Interviewer: A tyrosine stands out on a strand of our target, with several side chains of the binder's first helix gathered against it. The target is NapD, a periplasmic nitrate reductase component from a hydrothermal vent metagenome.

Its sequence is: MSKAKNSIDICGILVQVSEKQAQQVEGKLNAIAGVEVHGLSEDLRLVVTIEQGSQGAIVETIDGINVMSGVVSTALVYQHSESC

The starting minibinder, 94 residues long, is: SKYKKYIAILKLLVVLMAEKLGAAKIGFEIDKKNNTITIRFIGYPPVSSSISSEEFLEYLKRNYPRIYKLFKELFGNPEFFKEILEEVKKVINQ

Designer: That is the target's Tyr78, part of a site made mostly of strands. All structures and outcomes here come from computer prediction, and real binding may differ. Changed residues belong to the binder, and the partners they touch belong to the target. Each mutant builds on the running best, and its changes carry forward only if it takes over.

Interviewer: Take Leu12Lys + Glu19His + Glu87Arg. In the first helix, Leu12 rests on Gly12, Ile13, Leu14, Val47 and Val77, and Glu19 pairs with Arg45. Glu87 grazes Tyr78. Does this mutant retain less predicted affinity than the start?

Designer: Yes, far less. No reliable pose emerges. Burying a charge on that nonpolar patch is a plausible cause, though the lost salt bridge could contribute.

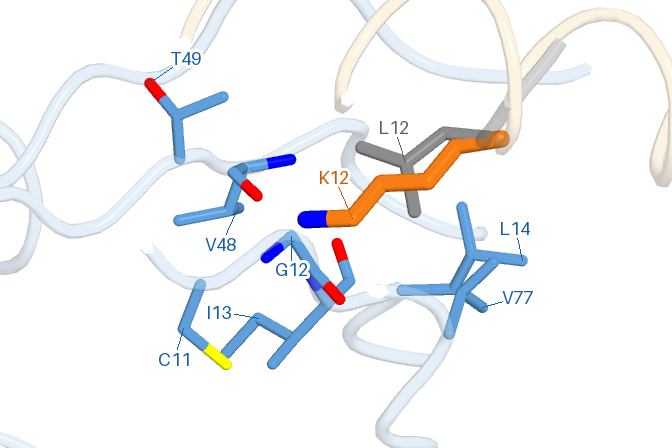
Leu12Lys, overlaid on the earlier pose near the target's Gly12, Leu14 and Val77, with the old side chain gray, the new one orange and target residues blue. Each close-up shows one of several predicted models, with close polar atoms joined by dashes; the discussion ignores those that don't recur across predictions.

Interviewer: Leu70, in the third helix, only brushes His38. Would Leu70Met strengthen the grip?

Designer: No, predicted binding stays roughly where it was. The flexible methionine settles against His38, but the binder's Lys5 leaves Ile10, perhaps offsetting that.

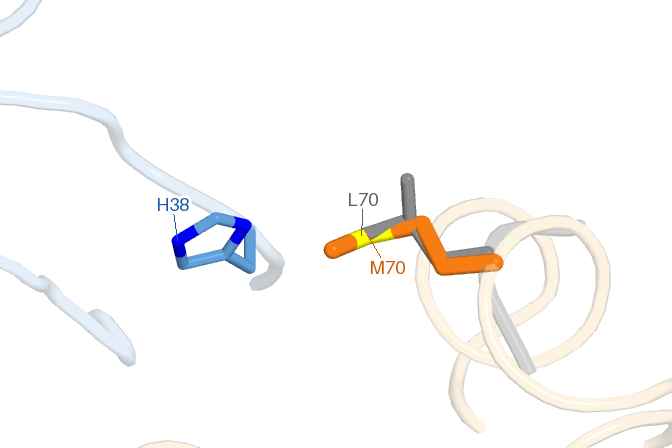
Leu70Met beside the target's His38.

Interviewer: How would you describe the impact of Ala8Val + Leu12Val + Ile67Phe + Glu87Ile? Ala8 meets Tyr78, Leu12 covers the nonpolar patch, Ile67 meets His38 and Glu87 grazes Tyr78.

Designer: Strongly negative, the prediction says. Val8 adds Ile10 and Phe67 adds Val47, but Val12 loses Ile13, and the binder's Ile7 leaves Tyr78. The new shapes may seat the helix poorly.

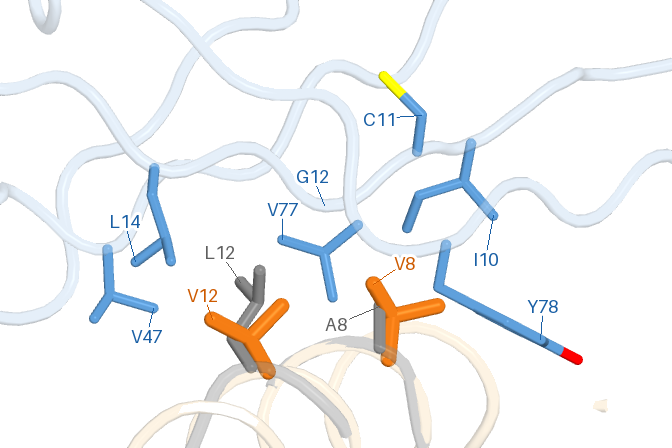
Leu12Val and Ala8Val near the target's Ile10, Leu14, Val47 and Tyr78.

Interviewer: Is Ala8Glu + Leu12Lys + Leu70Ala a tighter or a looser binder? The old residues touch Tyr78, the patch and, faintly, His38, respectively.

Designer: Much looser, by prediction, with no dependable pose. Lys12 again looks suspect, and Glu8 brings another charge into close quarters.

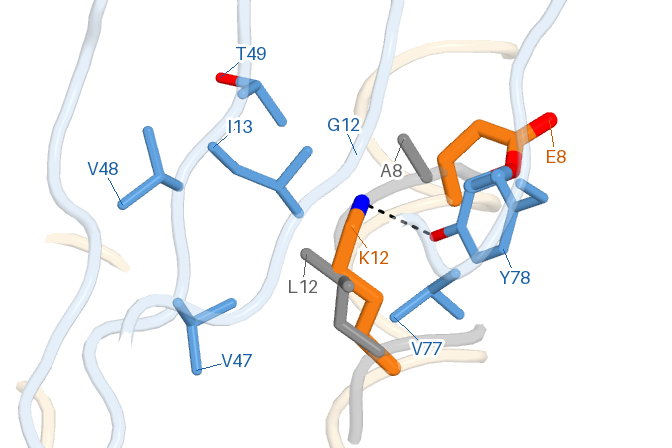
Leu12Lys and Ala8Glu near the target's Gly12, Val47, Val77 and Tyr78.

Interviewer: In Lys4Leu + Leu12Gln + Thr36Ala + Leu70Met, Lys4 starts against His80, Leu12 on the patch and Leu70 at the edge of His38. Thr36 has no partner. Does it retain less affinity?

Designer: No, it is predicted to hold more and becomes the running best. Leu4 reaches Ile10, His80 and Glu82, and Met70 meets His38. Gln12 keeps leucine's contacts while hydrogen-bonding to the backbone of Ile13 and Val48. Its neutral amide probably satisfies backbone groups that leucine merely covers, although this mutant cannot apportion credit.

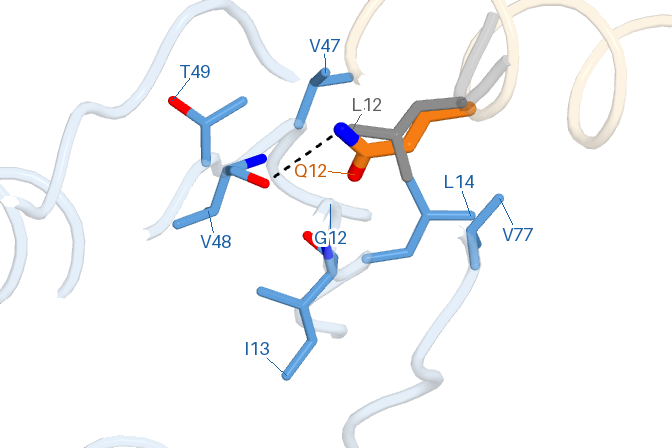
Leu12Gln among the target's Ile13, Leu14, Val47 and Val48.

Interviewer: Would Lys11Glu + Leu13Phe + Glu87Gln strengthen the grip? Lys11 lies along Tyr78, Leu13 skims Val47 and Glu87 grazes Tyr78.

Designer: No, the modelled grip weakens sharply. Glu11 keeps Tyr78 and Phe13 presses on Val47, but the binder's Gln12 loses Leu14 and its Met70 loses His38. The bulky ring may shift its neighbors, and an extra acid may suit this acid-rich site poorly.

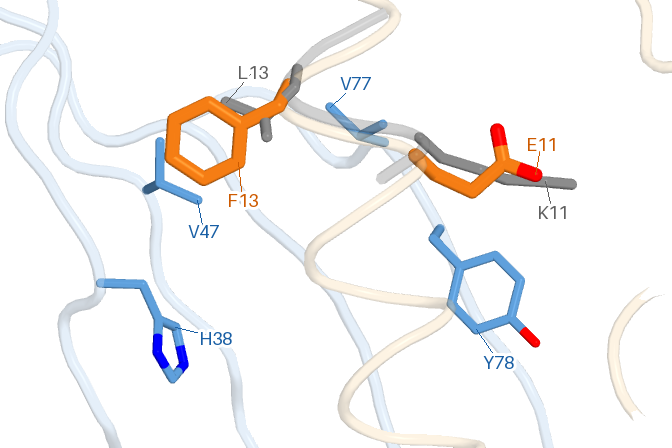
Lys11Glu and Leu13Phe near the target's Tyr78, Val77, Val47 and His38.

Interviewer: Gln12 covers the patch and bonds to its backbone. What is the impact of Gln12Leu alone?

Designer: Negative, most likely, going by the model. Leucine touches the same residues but cannot form the hydrogen bonds. This isolates glutamine's advantage and suggests those bonds explain it.

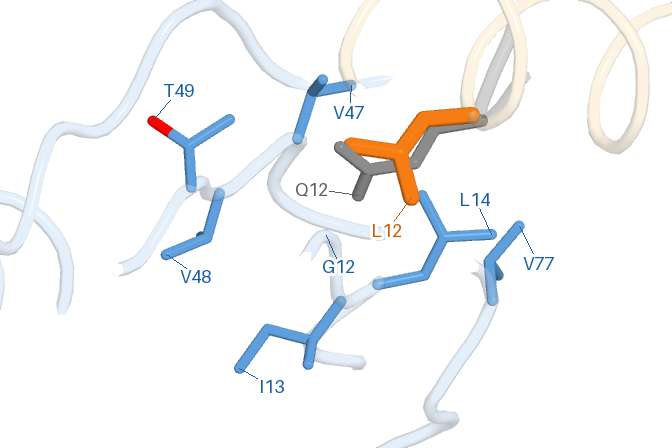
Gln12Leu near the target's Ile13, Leu14 and Val48.

Interviewer: Consider Gln12Ala + Phe56Tyr + Arg66Lys + Glu73Lys. Gln12 bonds to the patch, Arg66 pairs with Glu26, and the others have no steady partners. Tighter or looser than the running best?

Designer: Predicted looser. Ala12 reaches only Leu14, and Lys66 trades the salt bridge for a bond to Val37's backbone. Alanine probably leaves the patch underfilled.

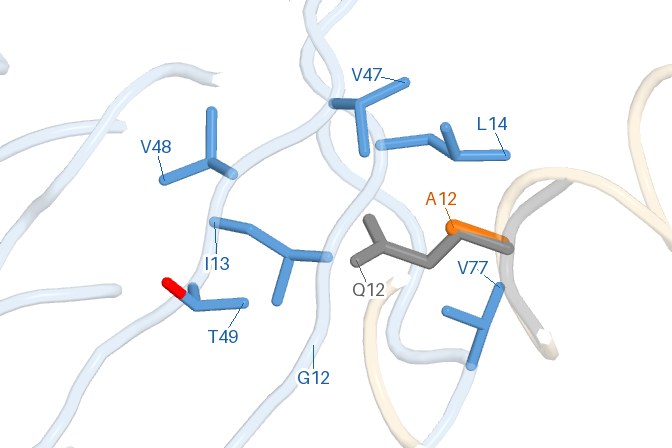
Gln12Ala facing the target's Ile13, Leu14, Val47 and Val48.

Interviewer: Ser1's backbone bonds to Glu82, Lys20 pairs with Glu42 and Met70 leans on His38. Does Ser1Lys + Lys20Leu + Met70Ser retain less affinity?

Designer: Yes, less is expected. None of the replacements holds a steady contact, and the binder's Leu4 leaves Glu82. These outer contacts seem to matter collectively.

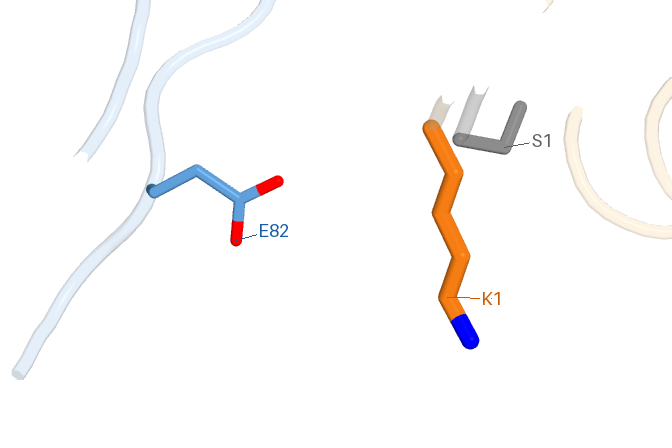
Ser1Lys near the target's Glu82.

Interviewer: Would Gln12Arg, replacing the amide bonded to Ile13 and Val48, strengthen the grip?

Designer: No, the predicted grip is far weaker. Arginine bonds to the backbone of the target's Gly12 instead and loses Val47 and Val77, while the helix's start lets go of Glu82. It seems too long and too charged for this spot.

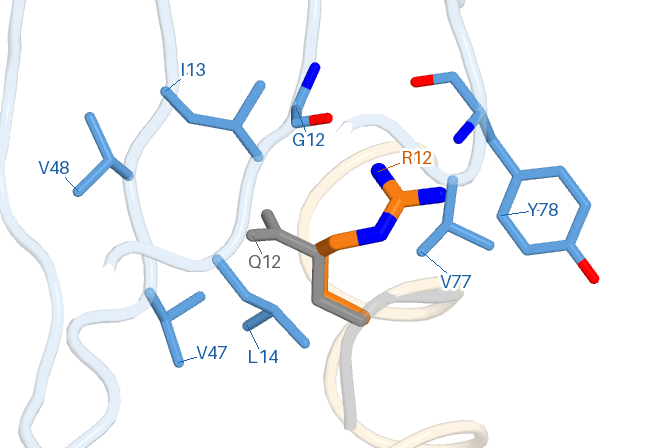
Gln12Arg near the target's Gly12, Ile13, Leu14 and Val77.

Interviewer: Lys5 pairs with Glu36 and touches Thr49, Ile9 meets His38, and the loop residue Tyr64 meets Ser41. How does Lys5Arg + Ile9Glu + Tyr64Asp affect binding?

Designer: Very negatively in the model, which finds no trustworthy arrangement. Swapping two contacting, largely nonpolar side chains for acids near an acidic surface is a likely cause.

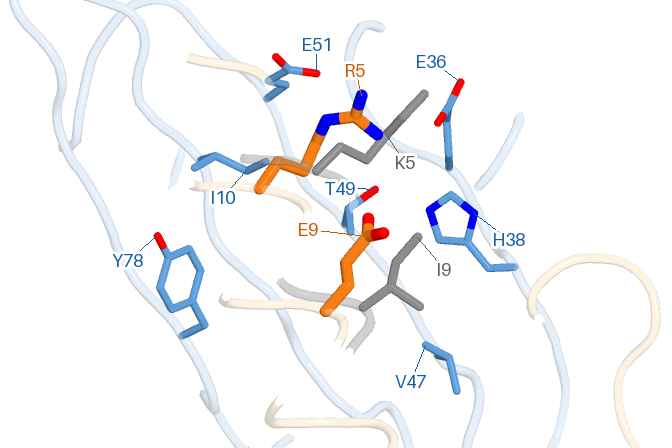
Lys5Arg and Ile9Glu, overlaid on the earlier pose near the target's Glu36, His38 and Thr49.

Interviewer: Is Ser1Pro + Ala8Gln + Arg66Lys tighter or looser? The original residues engage Glu82, Tyr78 and Glu26, respectively.

Designer: Far looser, as computed. Gln8 reaches Cys11 and Gly12 and bonds to Tyr78's backbone, but the binder's Ile7 leaves Tyr78. Pro1 loses the Glu82 bond and Lys66 the salt bridge. Position 8 may lack room, though it never changes alone.

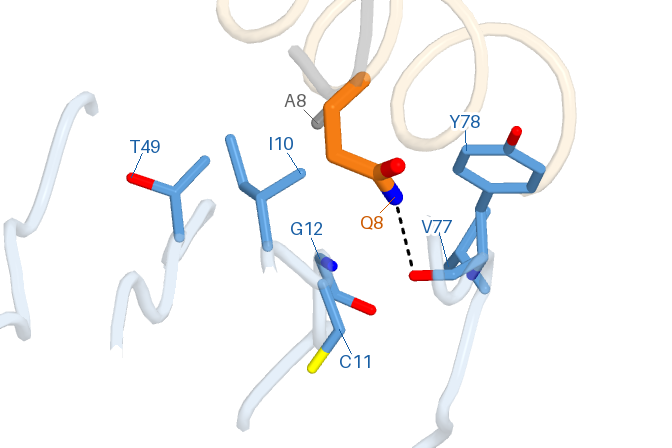
Ala8Gln near the target's Cys11, Gly12 and Tyr78.

Interviewer: Does Lys11Phe + Gln12Val + Leu16Gln + Tyr64Gln retain less affinity? Lys11 touches Tyr78, Gln12 bonds to the patch, Leu16 covers Leu14 and Ser41, and Tyr64 meets Ser41.

Designer: Yes, less is predicted. Phe11 keeps Tyr78, both new glutamines bond to Ser41, and Gln16 also bonds to Asp43. These gains apparently cannot replace the backbone bonds that Val12 lacks.

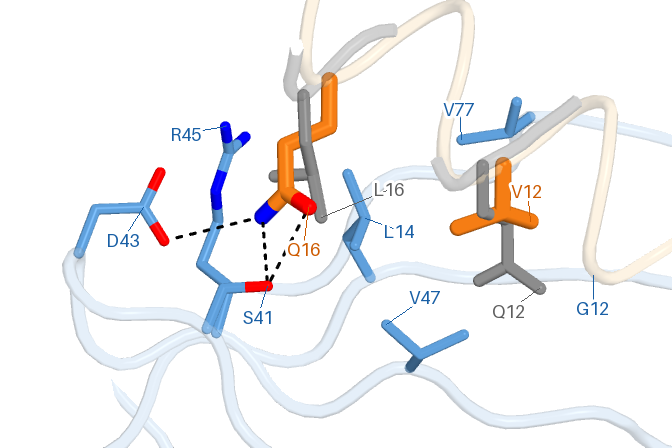
Gln12Val and Leu16Gln near the target's Leu14, Ser41, Asp43 and Val47.

Interviewer: Leu4 spans Ile10, His80 and Glu82, Gln12 holds the patch, Arg66 pairs with Glu26 and Met70 meets His38. Would Leu4Glu + Gln12Ala + Arg66Lys + Met70Ile strengthen the grip?

Designer: No, it weakens the modelled grip. Glu4 gains a bond to Tyr78 but leaves Glu82, Ala12 keeps only Leu14, and Lys66 and Ile70 lose their partners. The losses presumably outweigh the new bond.

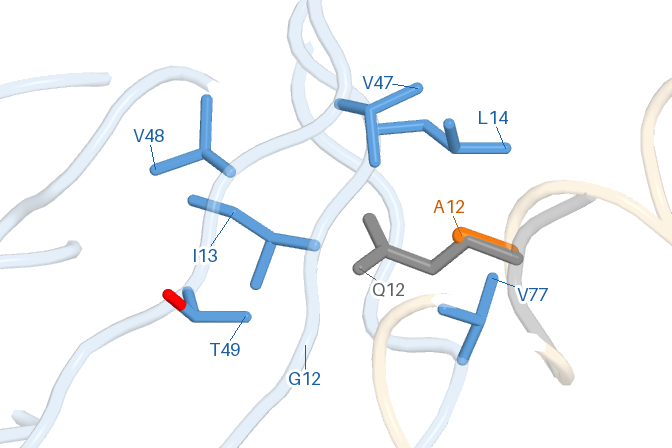
Gln12Ala near the target's Gly12, Leu14 and Val77.

Interviewer: What is the impact of Glu29Asp + Ser49Ile + Lys82Tyr? None of these binder residues steadily touches the target.

Designer: Positive, most likely, and this prediction makes it the running best. The replacements make no steady contact either, though the binder's Arg66 gains a bond to Val37's backbone. Isoleucine suits strands and might steady the fold, but the contacts offer little explanation.

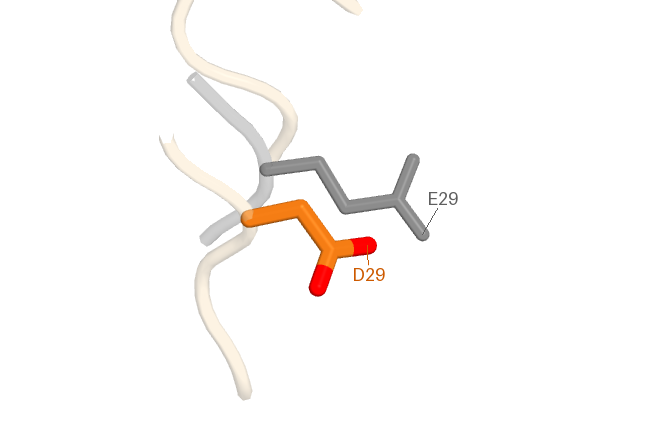
Glu29Asp, with no target residue close enough to draw.

Interviewer: Is Gln12Ala + Lys20Ser + Arg66Glu + Met70Leu tighter or looser? Gln12 holds the patch, Lys20 pairs with Glu42, Arg66 engages Glu26 and Val37, and Met70 meets His38.

Designer: Looser, by prediction. Ala12 again keeps only Leu14, both salt bridges vanish, and Glu66 and Leu70 merely skim His38. Any of these losses could contribute.

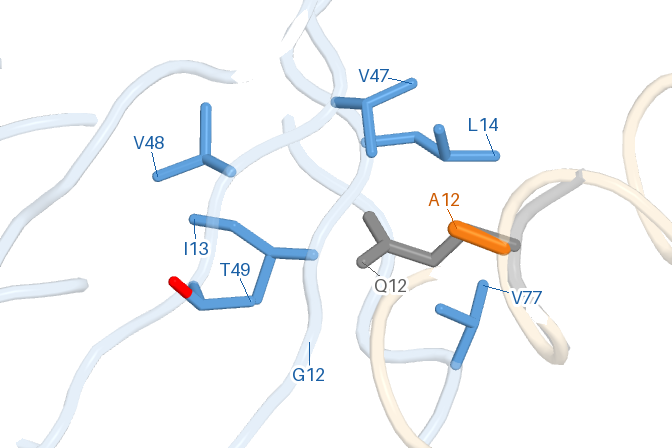
Gln12Ala beside the target's Ile13, Val48 and Thr49.

Interviewer: Ser50 sits on the binder's third strand without a steady partner. Does Ser50Thr retain less affinity?

Designer: No, it is expected to hold more and becomes the running best. Thr50 has no partner either, but the binder's Lys11 now bonds to Val77's backbone and its Val15 touches Val77. Threonine favors strands, so the benefit may come indirectly through the fold.

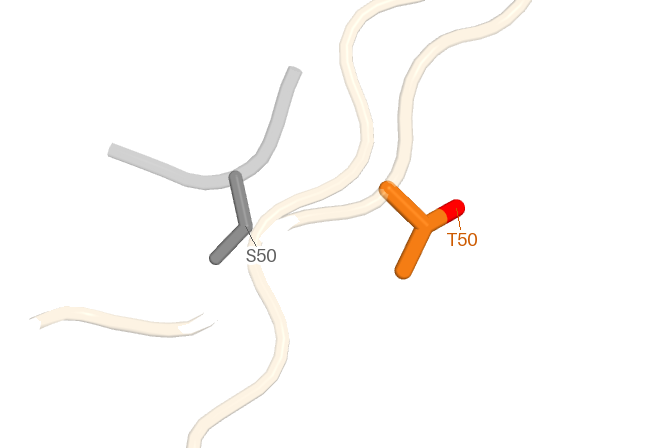
Ser50Thr, with the old binder overlaid on the new pose and no target residue near enough to draw.

Interviewer: Would Leu4Ile + Lys11Glu + Glu19Gly + Arg66Ile strengthen the grip? Leu4 spans Ile10, His80 and Glu82, Lys11 holds Val77 and Tyr78, Glu19 pairs with Arg45, and Arg66 engages Glu26 and His38.

Designer: No, predicted binding drops steeply. Ile4 exchanges Glu82 for Tyr78, Glu11 loses Val77, and the salt bridges from positions 19 and 66 disappear. Glycine may also loosen the helix.

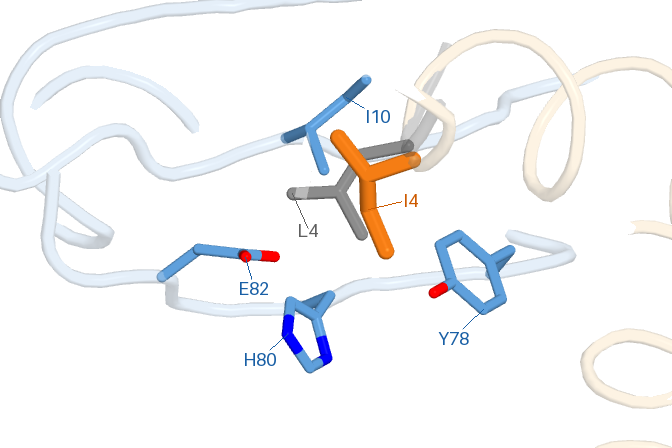
Leu4Ile among the target's Ile10, Tyr78, His80 and Glu82.

Interviewer: Which design comes out best overall?

Designer: The one carrying Lys4Leu + Leu12Gln + Glu29Asp + Thr36Ala + Ser49Ile + Ser50Thr + Leu70Met + Lys82Tyr. It is predicted to bind far better than the start, with a confidently modelled interface.

Its sequence is: SKYLKYIAILKQLVVLMAEKLGAAKIGFDIDKKNNAITIRFIGYPPVSITISSEEFLEYLKRNYPRIYKMFKELFGNPEFFYEILEEVKKVINQ

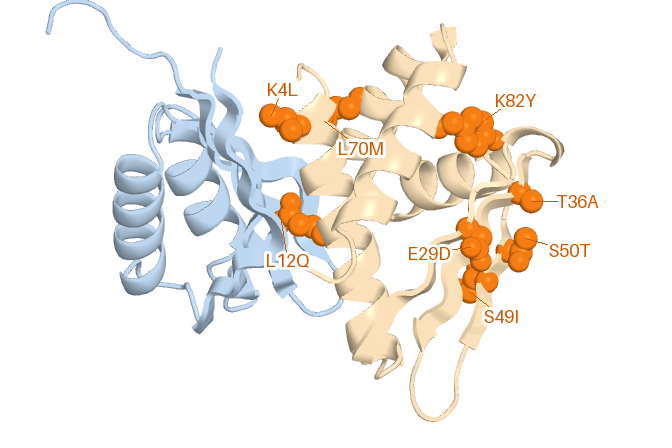
The final complex, with the target pale blue, the binder pale orange and side chains that differ from the start as orange spheres.

Interviewer: What does this target want from a binder?

Designer: The predictions favor a helix laid across its strands, with glutamine at binder position 12 covering the nonpolar patch and bonding to the backbone of the target's Ile13 and Val48. Leucine there does less well, arginine does badly, and every mutant with lysine, alanine or valine there falls behind.

The remaining preferences are less certain, since they come mostly from combined changes. They favor nonpolar binder residues at 4, 7, 9, 16 and 67, a small one at 8, and Lys11 beside the target's Val77 and Tyr78. The binder's Lys5, Glu19, Lys20 and Arg66 complement the target's Glu36, Arg45, Glu42 and Glu26, respectively. Strand-friendly residues away from the interface may help too. The things to avoid are a charge at 12, bulk at 8, new acids on the binding face and the loss of those outer salt bridges.